# Substitutions in a nanobody designed against a Chloroflexota nucleotidyltransferase domain-containing protein

The target was a nucleotidyltransferase domain-containing protein from Chloroflexota.

Target sequence: MVASQVELATKIDDFVYRLRSAVRVELVILYGSHARGKANEWSDIDIAVVSPEFEGKSAFEVQEIIARSTVGRAYRISPIGYPSSEYHNPRRHPFLGEIIRTGRVVYEARRD

Starting nanobody, numbered sequentially: EVQLVESGGGLVQAGGSLRLSCVASGITLGMFPNAWYRQPPGNERDWVATIKGHRPMYADSVKGRFTVSRDNAKNTLYLQMNSLEPEDTATYYCWDYGSEIWGQGTLVTVSS

Predicted structure:
């Protein structure tokens, strides 16, 4: 509820809004220094973006989709995309497993 | 052919140091996150460290003692392990987000 946390949430929400114009976003998880409360205003905003539409795509294709969709809205946001199957698999995903364990969900698609 | 090959493991006394290497072939490290994991005998594989671009992240159990780095010219990921403890005994594995492959592992044994 502090002003800096509202500003962070606003930036992430705006980024996700733009991304949703190109892909269905299931979940976004904040991790890194911002999730730990150790960030300053120059720190990258590390997020994991989970989407069913990333299934079967290479890491390059996924990151290109994200970058192209969020031009002008990605200031200091450092996104990494993951297919929904990796999120829903056992918690032994490499880095995503740690993101889930240590991160904070900041967007989640409803129901369906 | 895409391969990650870890080396540098061995037997070391508590308080000692080791430097692990992970040489990649068939892919270029650093385009995507690279990580170290470890599997203690009889246990599950645990996350140790990730490097994303030039920004390292560490598990709490190793923070301050281990340093992850990457040498782009040698296409090699490193893990410098200092102040080793018997609890660090494990097989250490390298992982790459872009190719989603694991190395074969290198055994580190820390004696008291």
């Amino acid at each position: 509820m502090v002003a800096s946390q509202v500003e962070l949430a606003t930036k992430i929400d705006d980024f996700v809004y733009r991304l949703r114009s190109a892909v269905r976003v299931e979940l976004v998880i904040l991790y890194g220094s911002h999730a730990r409360g150790k960030a300053n205003e120059w720190s990258d905003i590390d997020i994991a973006v989970v989407s069913p539409e990333f299934e079967g795509k290479s890491a390059f294709e996924v990151q290109e989709i994200i970058a192209r969709s969020t031009v002008g809205r990605a200031y200091r946001i450092s996104p990494i995309g993951y297919p929904s199957s990796e999120y829903h698999n056992p918690r032994r995903h490499p880095f995503l497993g740690e993101i889930i364990r240590t991160g904070r969900v900041v967007y989640e698609a409803r129901r369906d | 052919e895409v391969q990650l090959v870890e080396s540098g493991g061995g037997l070391v006394q508590a308080g000692g140091s080791l430097r692990l290497s992970c040489v990649a072939s068939g892919i270029t490290l650093g385009m995507f996150p690279n990580a170290w994991y470890r599997q203690p005998p009889g246990n599950e594989r645990d996350w140790v460290a990730t490097i994303k671009g030039h920004r390292p992240m560490y598990a709490d159990s190793v923070k301050g003692r281990f340093t992850v780095s990457r040498d782009n010219a040698k296409n090699t990921l490193y893990l410098q392990m200092n102040s080793l403890e018997p609890e660090d005994t494990a097989t250490y594995y390298c992982w790459d987000y872009g190719s989603e492959i694991w190395g074969q592992g290198t055994l580190v044994t820390v004696s008291s």

All structures and binding outcomes described here were computational predictions, and none was measured experimentally.

## 1. Glu100Asp

Binder Glu100, in CDR3, had no consistent target contact and was shortened to aspartate. Computed binding stayed about level, and the starting design remained the current lead. Asp100 formed a salt bridge with target Arg92, while binder Trp47 replaced Trp102 against target Pro94. The new charge pair apparently brought little net benefit.

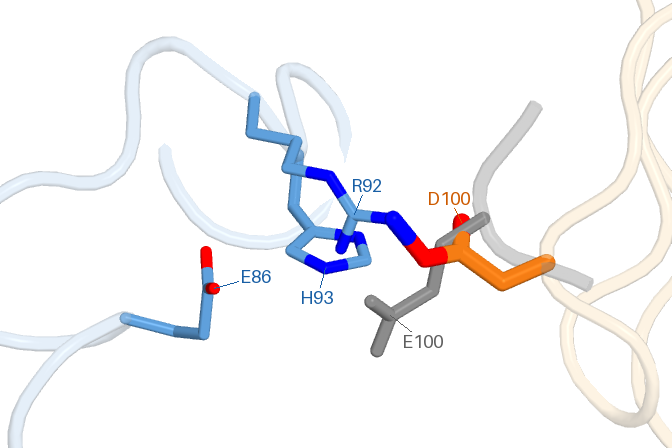
Glu100Asp with target Glu86, Arg92 and His93, showing the old side chain in gray, the new one in orange and target residues in blue. Each close-up shows one of several predicted models, with close polar atoms joined by dashes; only those that persist from model to model count as bonds in the text.

## 2. Pro33Lys and Tyr97His

Binder Pro33, in CDR1, rested against target Ile80. Binder Tyr97, in CDR3, touched target Ala59, Ile80 and Tyr82 and hydrogen-bonded to the Gly81 backbone. With lysine and histidine in their places, computed binding went down, and neither was kept. The complex could not be modelled reliably. More polar side chains may have suited this largely hydrophobic patch poorly, but their effects were not separated.

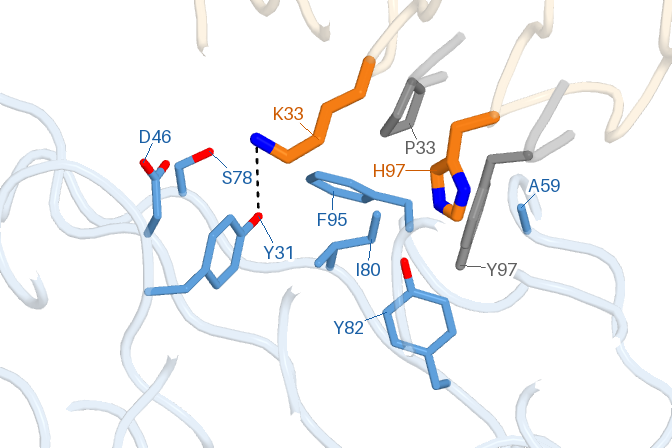
Pro33Lys and Tyr97His with target residues including Ala59, Ile80 and Tyr82.

## 3. Tyr97Ile and Gly98Pro

This trial replaced binder Tyr97, with its packing and backbone hydrogen bond, and neighbouring Gly98, which only grazed target Ala59. The pair lowered computed binding and was discarded. No dependable binding arrangement emerged. Losing the tyrosine, stiffening CDR3 with proline, or both could have been responsible.

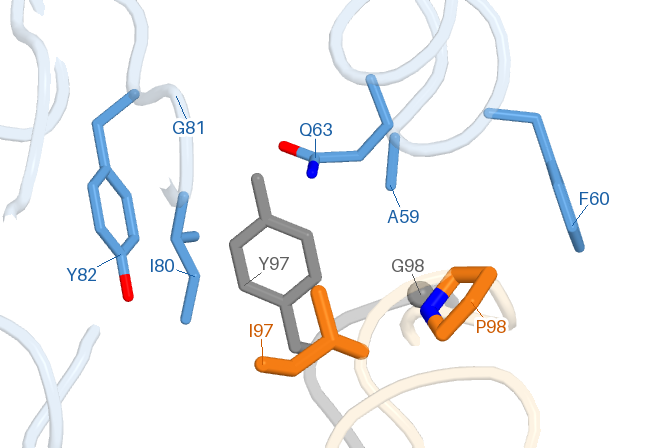
Tyr97Ile and Gly98Pro with target residues including Ala59, Gly81 and Tyr82.

## 4. Phe32Met

Binder Phe32, in CDR1, lay against the target's helical residues Ala59, Phe60 and Gln63. Methionine left computed binding essentially unchanged and was not adopted. It reached the same residues, suggesting that a flexible hydrophobic chain could stand in for the ring.

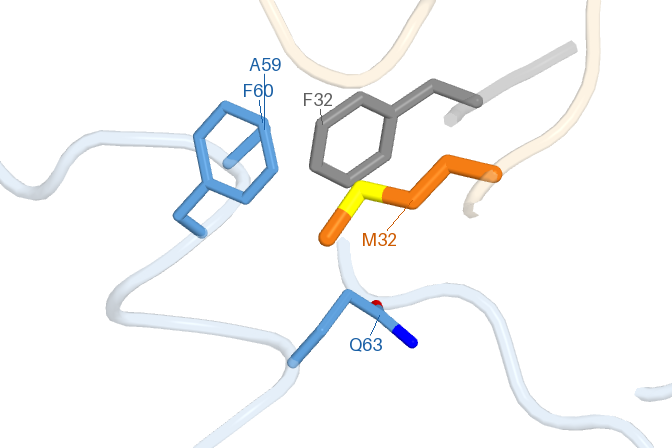
Phe32Met with target Ala59, Phe60 and Gln63.

## 5. Lys52Tyr and Tyr97Phe

Binder Lys52, in CDR2, hydrogen-bonded to target Tyr31 and Ser78, formed a salt bridge with Asp46 and leaned on Ile80. It became tyrosine, while binder Tyr97, the partner of target Gly81, lost its hydroxyl. Computed binding fell, leaving the current lead in place. The binder's placement was too uncertain to assign contacts. Either substitution could have removed useful polar interactions.

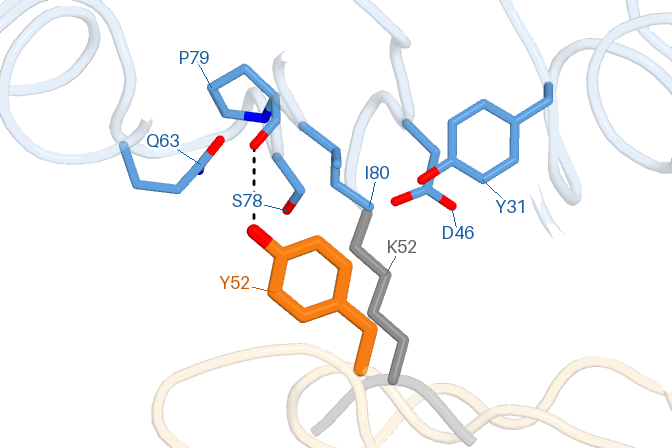
Lys52Tyr with target residues including Tyr31, Asp46 and Ser78.

## 6. Tyr97Ile

Binder Tyr97, set against target Ala59, Ile80 and Tyr82, was changed to isoleucine on its own. Computed binding went down, and the substitution was dropped. Although no reliable complex was obtained, the result suggested that a short, branched hydrophobic residue could not replace tyrosine's reach and hydrogen bonding.

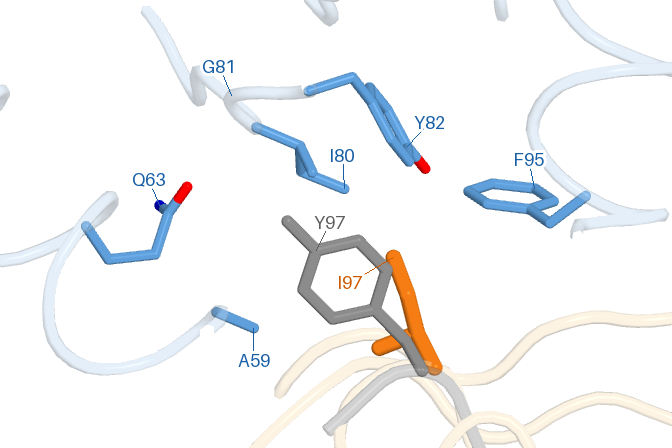
Tyr97Ile with target residues including Ile80, Gly81 and Tyr82.

## 7. Tyr58Phe and Trp95His

Binder Tyr58, in CDR2, had no persistent target contact, whereas binder Trp95, in CDR3, sat against target Pro94. Together, phenylalanine and histidine raised computed binding, and this variant became the current lead. Phe58 still had no regular partner, but His95 hydrogen-bonded to the backbone of target Arg92. That bond from a smaller, more polar ring was a plausible contributor, although neither substitution was tested alone.

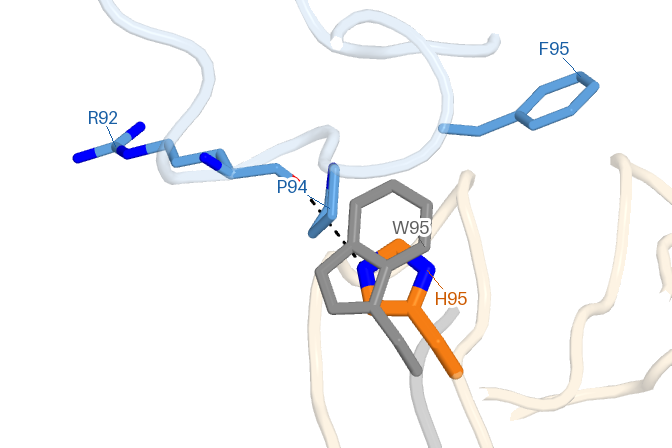
Trp95His with target Arg92, Pro94 and Phe95.

## 8. Tyr97Ile

In the current lead, binder Tyr97 touched target His93 as well as its earlier partners. Introducing isoleucine in this background sent computed binding sharply down, so tyrosine stayed. Ile97 contacted only target Phe95, and binder Lys52 gained packing against target Ser78. These contacts apparently could not make up for leaving the target strand from Ile80 to Tyr82.

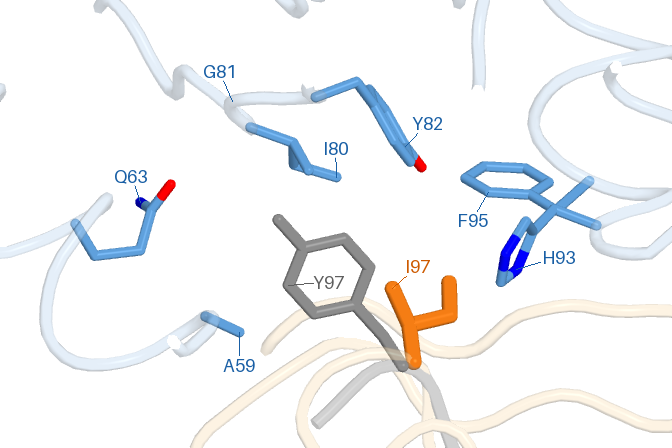
Tyr97Ile with target residues including Gly81, Tyr82, His93 and Phe95.

## 9. Tyr97Arg

Binder Tyr97, which lay along that strand and bonded to its backbone, was next exchanged for arginine. Computed binding went up, and Arg97 joined the current lead. It preserved the contacts with target Gly81 and Tyr82 and added a salt bridge to Glu86. Its length and positive charge probably outweighed both the lost packing on target Ala59, Ile80 and His93 and a new like-charge approach between binder Glu100 and target Glu86.

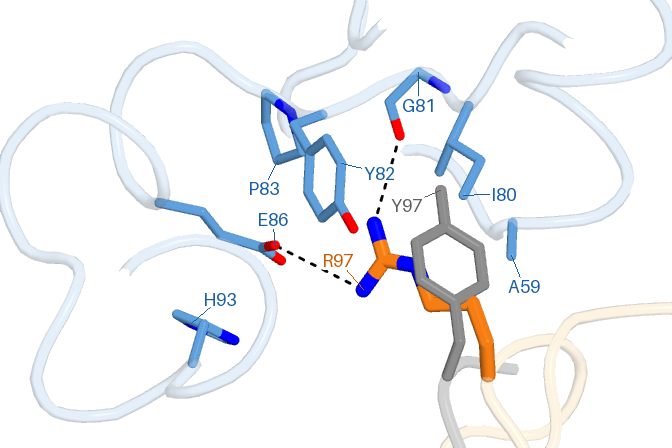
Tyr97Arg with target residues including Gly81, Tyr82 and Glu86.

## 10. Thr50Glu and Arg97Leu

Binder Thr50, in CDR2, touched target Phe95, while binder Arg97 engaged target Gly81, Tyr82 and Glu86. A steep drop in computed binding followed their replacement with glutamate and leucine, and both were rejected. The model gave no trustworthy complex. A charge beside an aromatic ring and the loss of arginine's polar contacts were both possible causes.

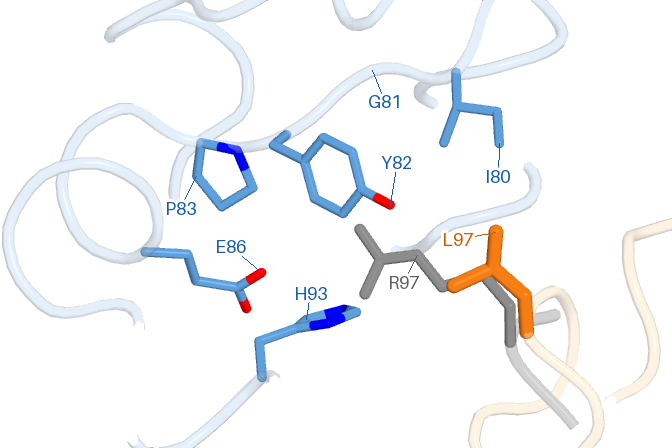
Arg97Leu with target residues including Gly81, Tyr82 and Glu86.

## 11. Lys52Phe

Phenylalanine replaced binder Lys52, the polar partner of target Tyr31, Asp46 and Ser78. Computed binding declined, and lysine was retained. The ring merely brushed target Tyr31, Ser78, Pro79 and Ile80, although binder Pro33 gained contact with target Phe95. The missing hydrogen bonds and salt bridge likely explained the decline.

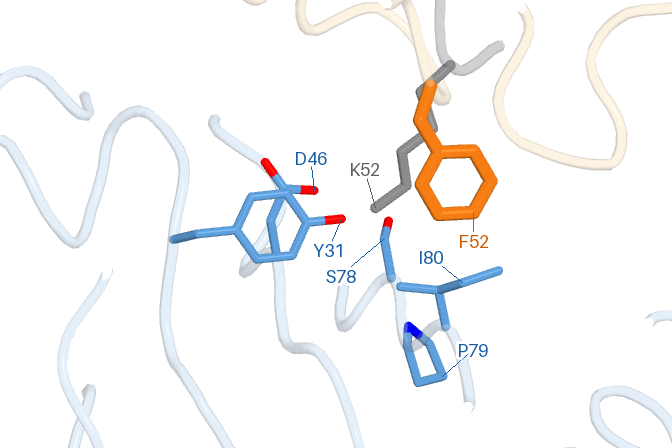
Lys52Phe with target Tyr31, Asp46, Ser78, Pro79 and Ile80.

## 12. Thr50Ser and Arg97Ser

Serine was placed at both binder Thr50, beside target Phe95, and binder Arg97, which reached target Gly81, Tyr82 and Glu86. Computed binding went far down, and the current lead stood. Ser50 scarcely reached target Phe95, and Ser97 settled against that ring, away from arginine's partners. Both side chains may have been too short, though their shares of the loss were unknown.

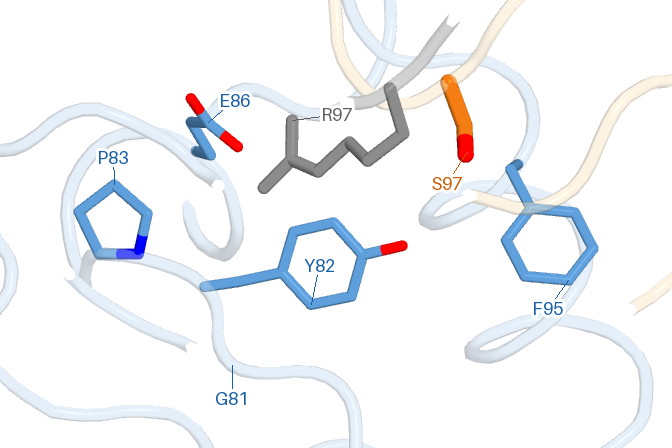
Arg97Ser with target residues including Tyr82, Glu86 and Phe95.

## 13. Arg97Gly

This substitution removed the binder side chain that lay on target Tyr82 and paired with Glu86. The result was a large fall in computed binding, so arginine was kept. Gly97 made no stable target contact. Elsewhere, binder Tyr37 gained contacts with target Phe95, and binder Met57 lost target Tyr31. Made alone, this substitution supported an anchoring role for Arg97, although added loop flexibility may also have mattered.

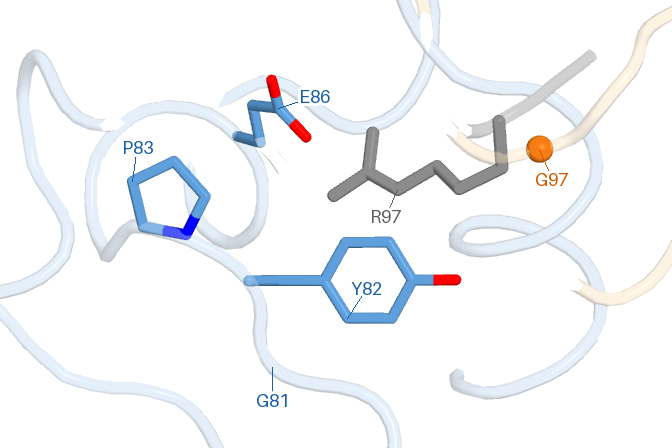
Arg97Gly with target Gly81, Tyr82, Pro83 and Glu86.

## 14. Lys52His

Binder Lys52, bonded to target Tyr31, Asp46 and Ser78, was changed to histidine. This brought computed binding down and was not carried forward. His52 retained only the packing against target Ile80. Shorter and mostly uncharged, histidine seemed unable to reproduce lysine's polar contacts.

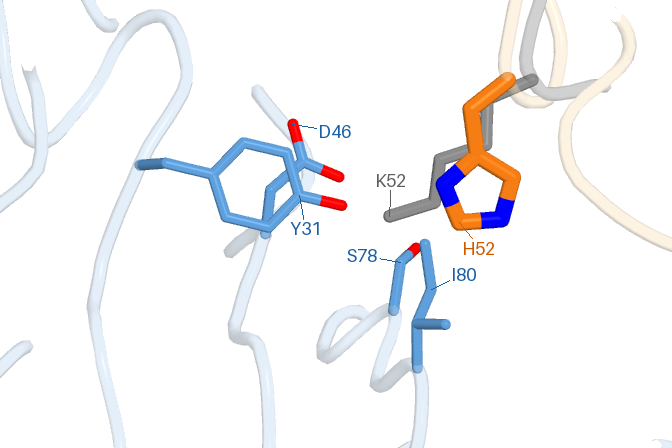
Lys52His with target Tyr31, Asp46, Ser78 and Ile80.

## 15. Met57Tyr

Binder Met57, in CDR2, nestled against target Tyr31 and Phe95. With tyrosine there, computed binding held roughly steady, and the current lead was unchanged. Tyr57 kept both contacts and hydrogen-bonded to target Asp46, while like-charge approaches of binder Lys63 to target Arg36 and binder Glu100 to target Glu86 disappeared. The contacts did not explain the lack of gain.

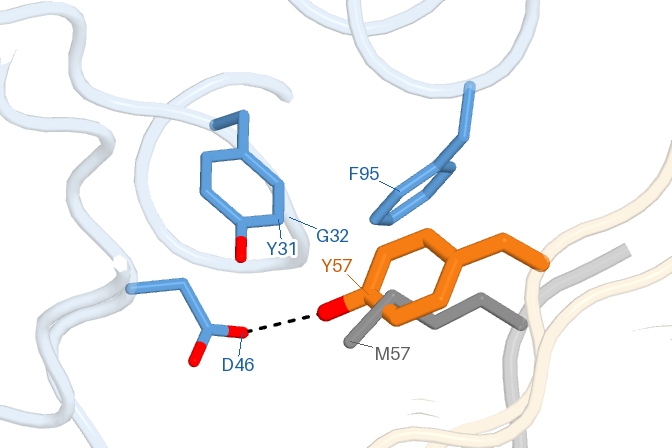
Met57Tyr with target Tyr31, Gly32, Asp46 and Phe95.

## 16. Arg55Val

Binder Arg55, in CDR2, lay against target Asp44 and formed salt bridges with Asp44 and Asp46. On its replacement with valine, computed binding rose greatly, and the variant became the current lead. Val55 fitted against target Tyr31, Gly32 and Asp46. Binder Pro33 and Lys52 gained packing on target Phe95, as did binder Met57 on target Glu98. Binder Tyr37 and Trp47 lost packing on target Pro94 and Phe95, respectively, and binder Lys52 lost its hydrogen bond to target Tyr31. The compact side chain may have allowed a snugger overall fit that was worth more than the salt bridges.

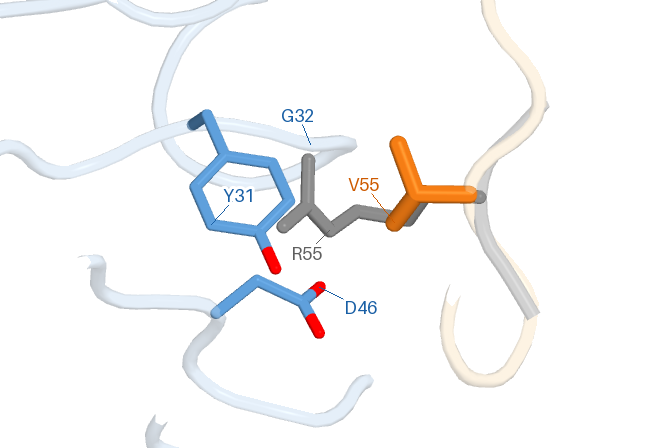
Arg55Val with target Tyr31, Gly32 and Asp46, the previous binder being superimposed on the new pose.

## The resulting design and what the predictions favored

The best design carried Arg55Val, Tyr58Phe, Trp95His and Tyr97Arg. Its computed binding was far above that of the starting nanobody, and its interface was modelled with confidence.

Final sequence: EVQLVESGGGLVQAGGSLRLSCVASGITLGMFPNAWYRQPPGNERDWVATIKGHVPMFADSVKGRFTVSRDNAKNTLYLQMNSLEPEDTATYYCHDRGSEIWGQGTLVTVSS

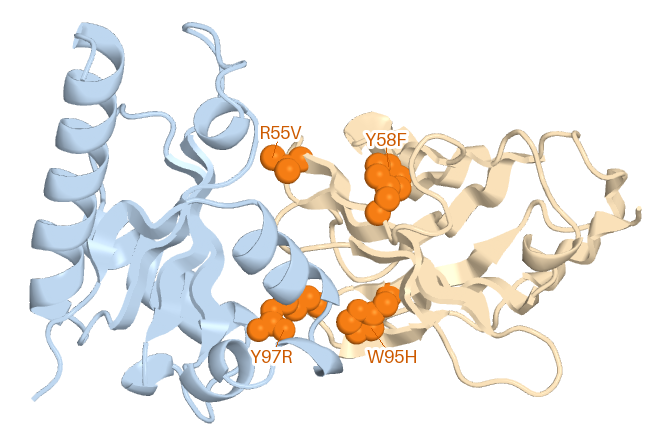
The whole final complex, with the target in pale blue, the binder in pale orange and side chains that differ from the start as orange spheres.

The predictions favored long side chains with polar tips at binder positions 97 and 52. In the final complex, Arg97 lay on target Tyr82 and paired with Glu86, while Lys52 hydrogen-bonded to target Ser78 and touched Ile80 and Phe95. At position 55, compact valine was strongly preferred to arginine despite the acidic target residues nearby. Binder Phe58 and His95 were supported only as a pair.

Uncharged binder side chains supplied the surrounding packing: Phe32 on the target helix around Phe60, and Pro33, Trp47, Thr50 and Met57 around target Pro94 and Phe95. Methionine was tolerated at position 32, as was tyrosine at 57. The predictions argued against isoleucine or glycine at 97 and against replacing Lys52 with a ring. They also gave no general reward for salt bridges, which appeared useful only where the side chain also fitted the surface.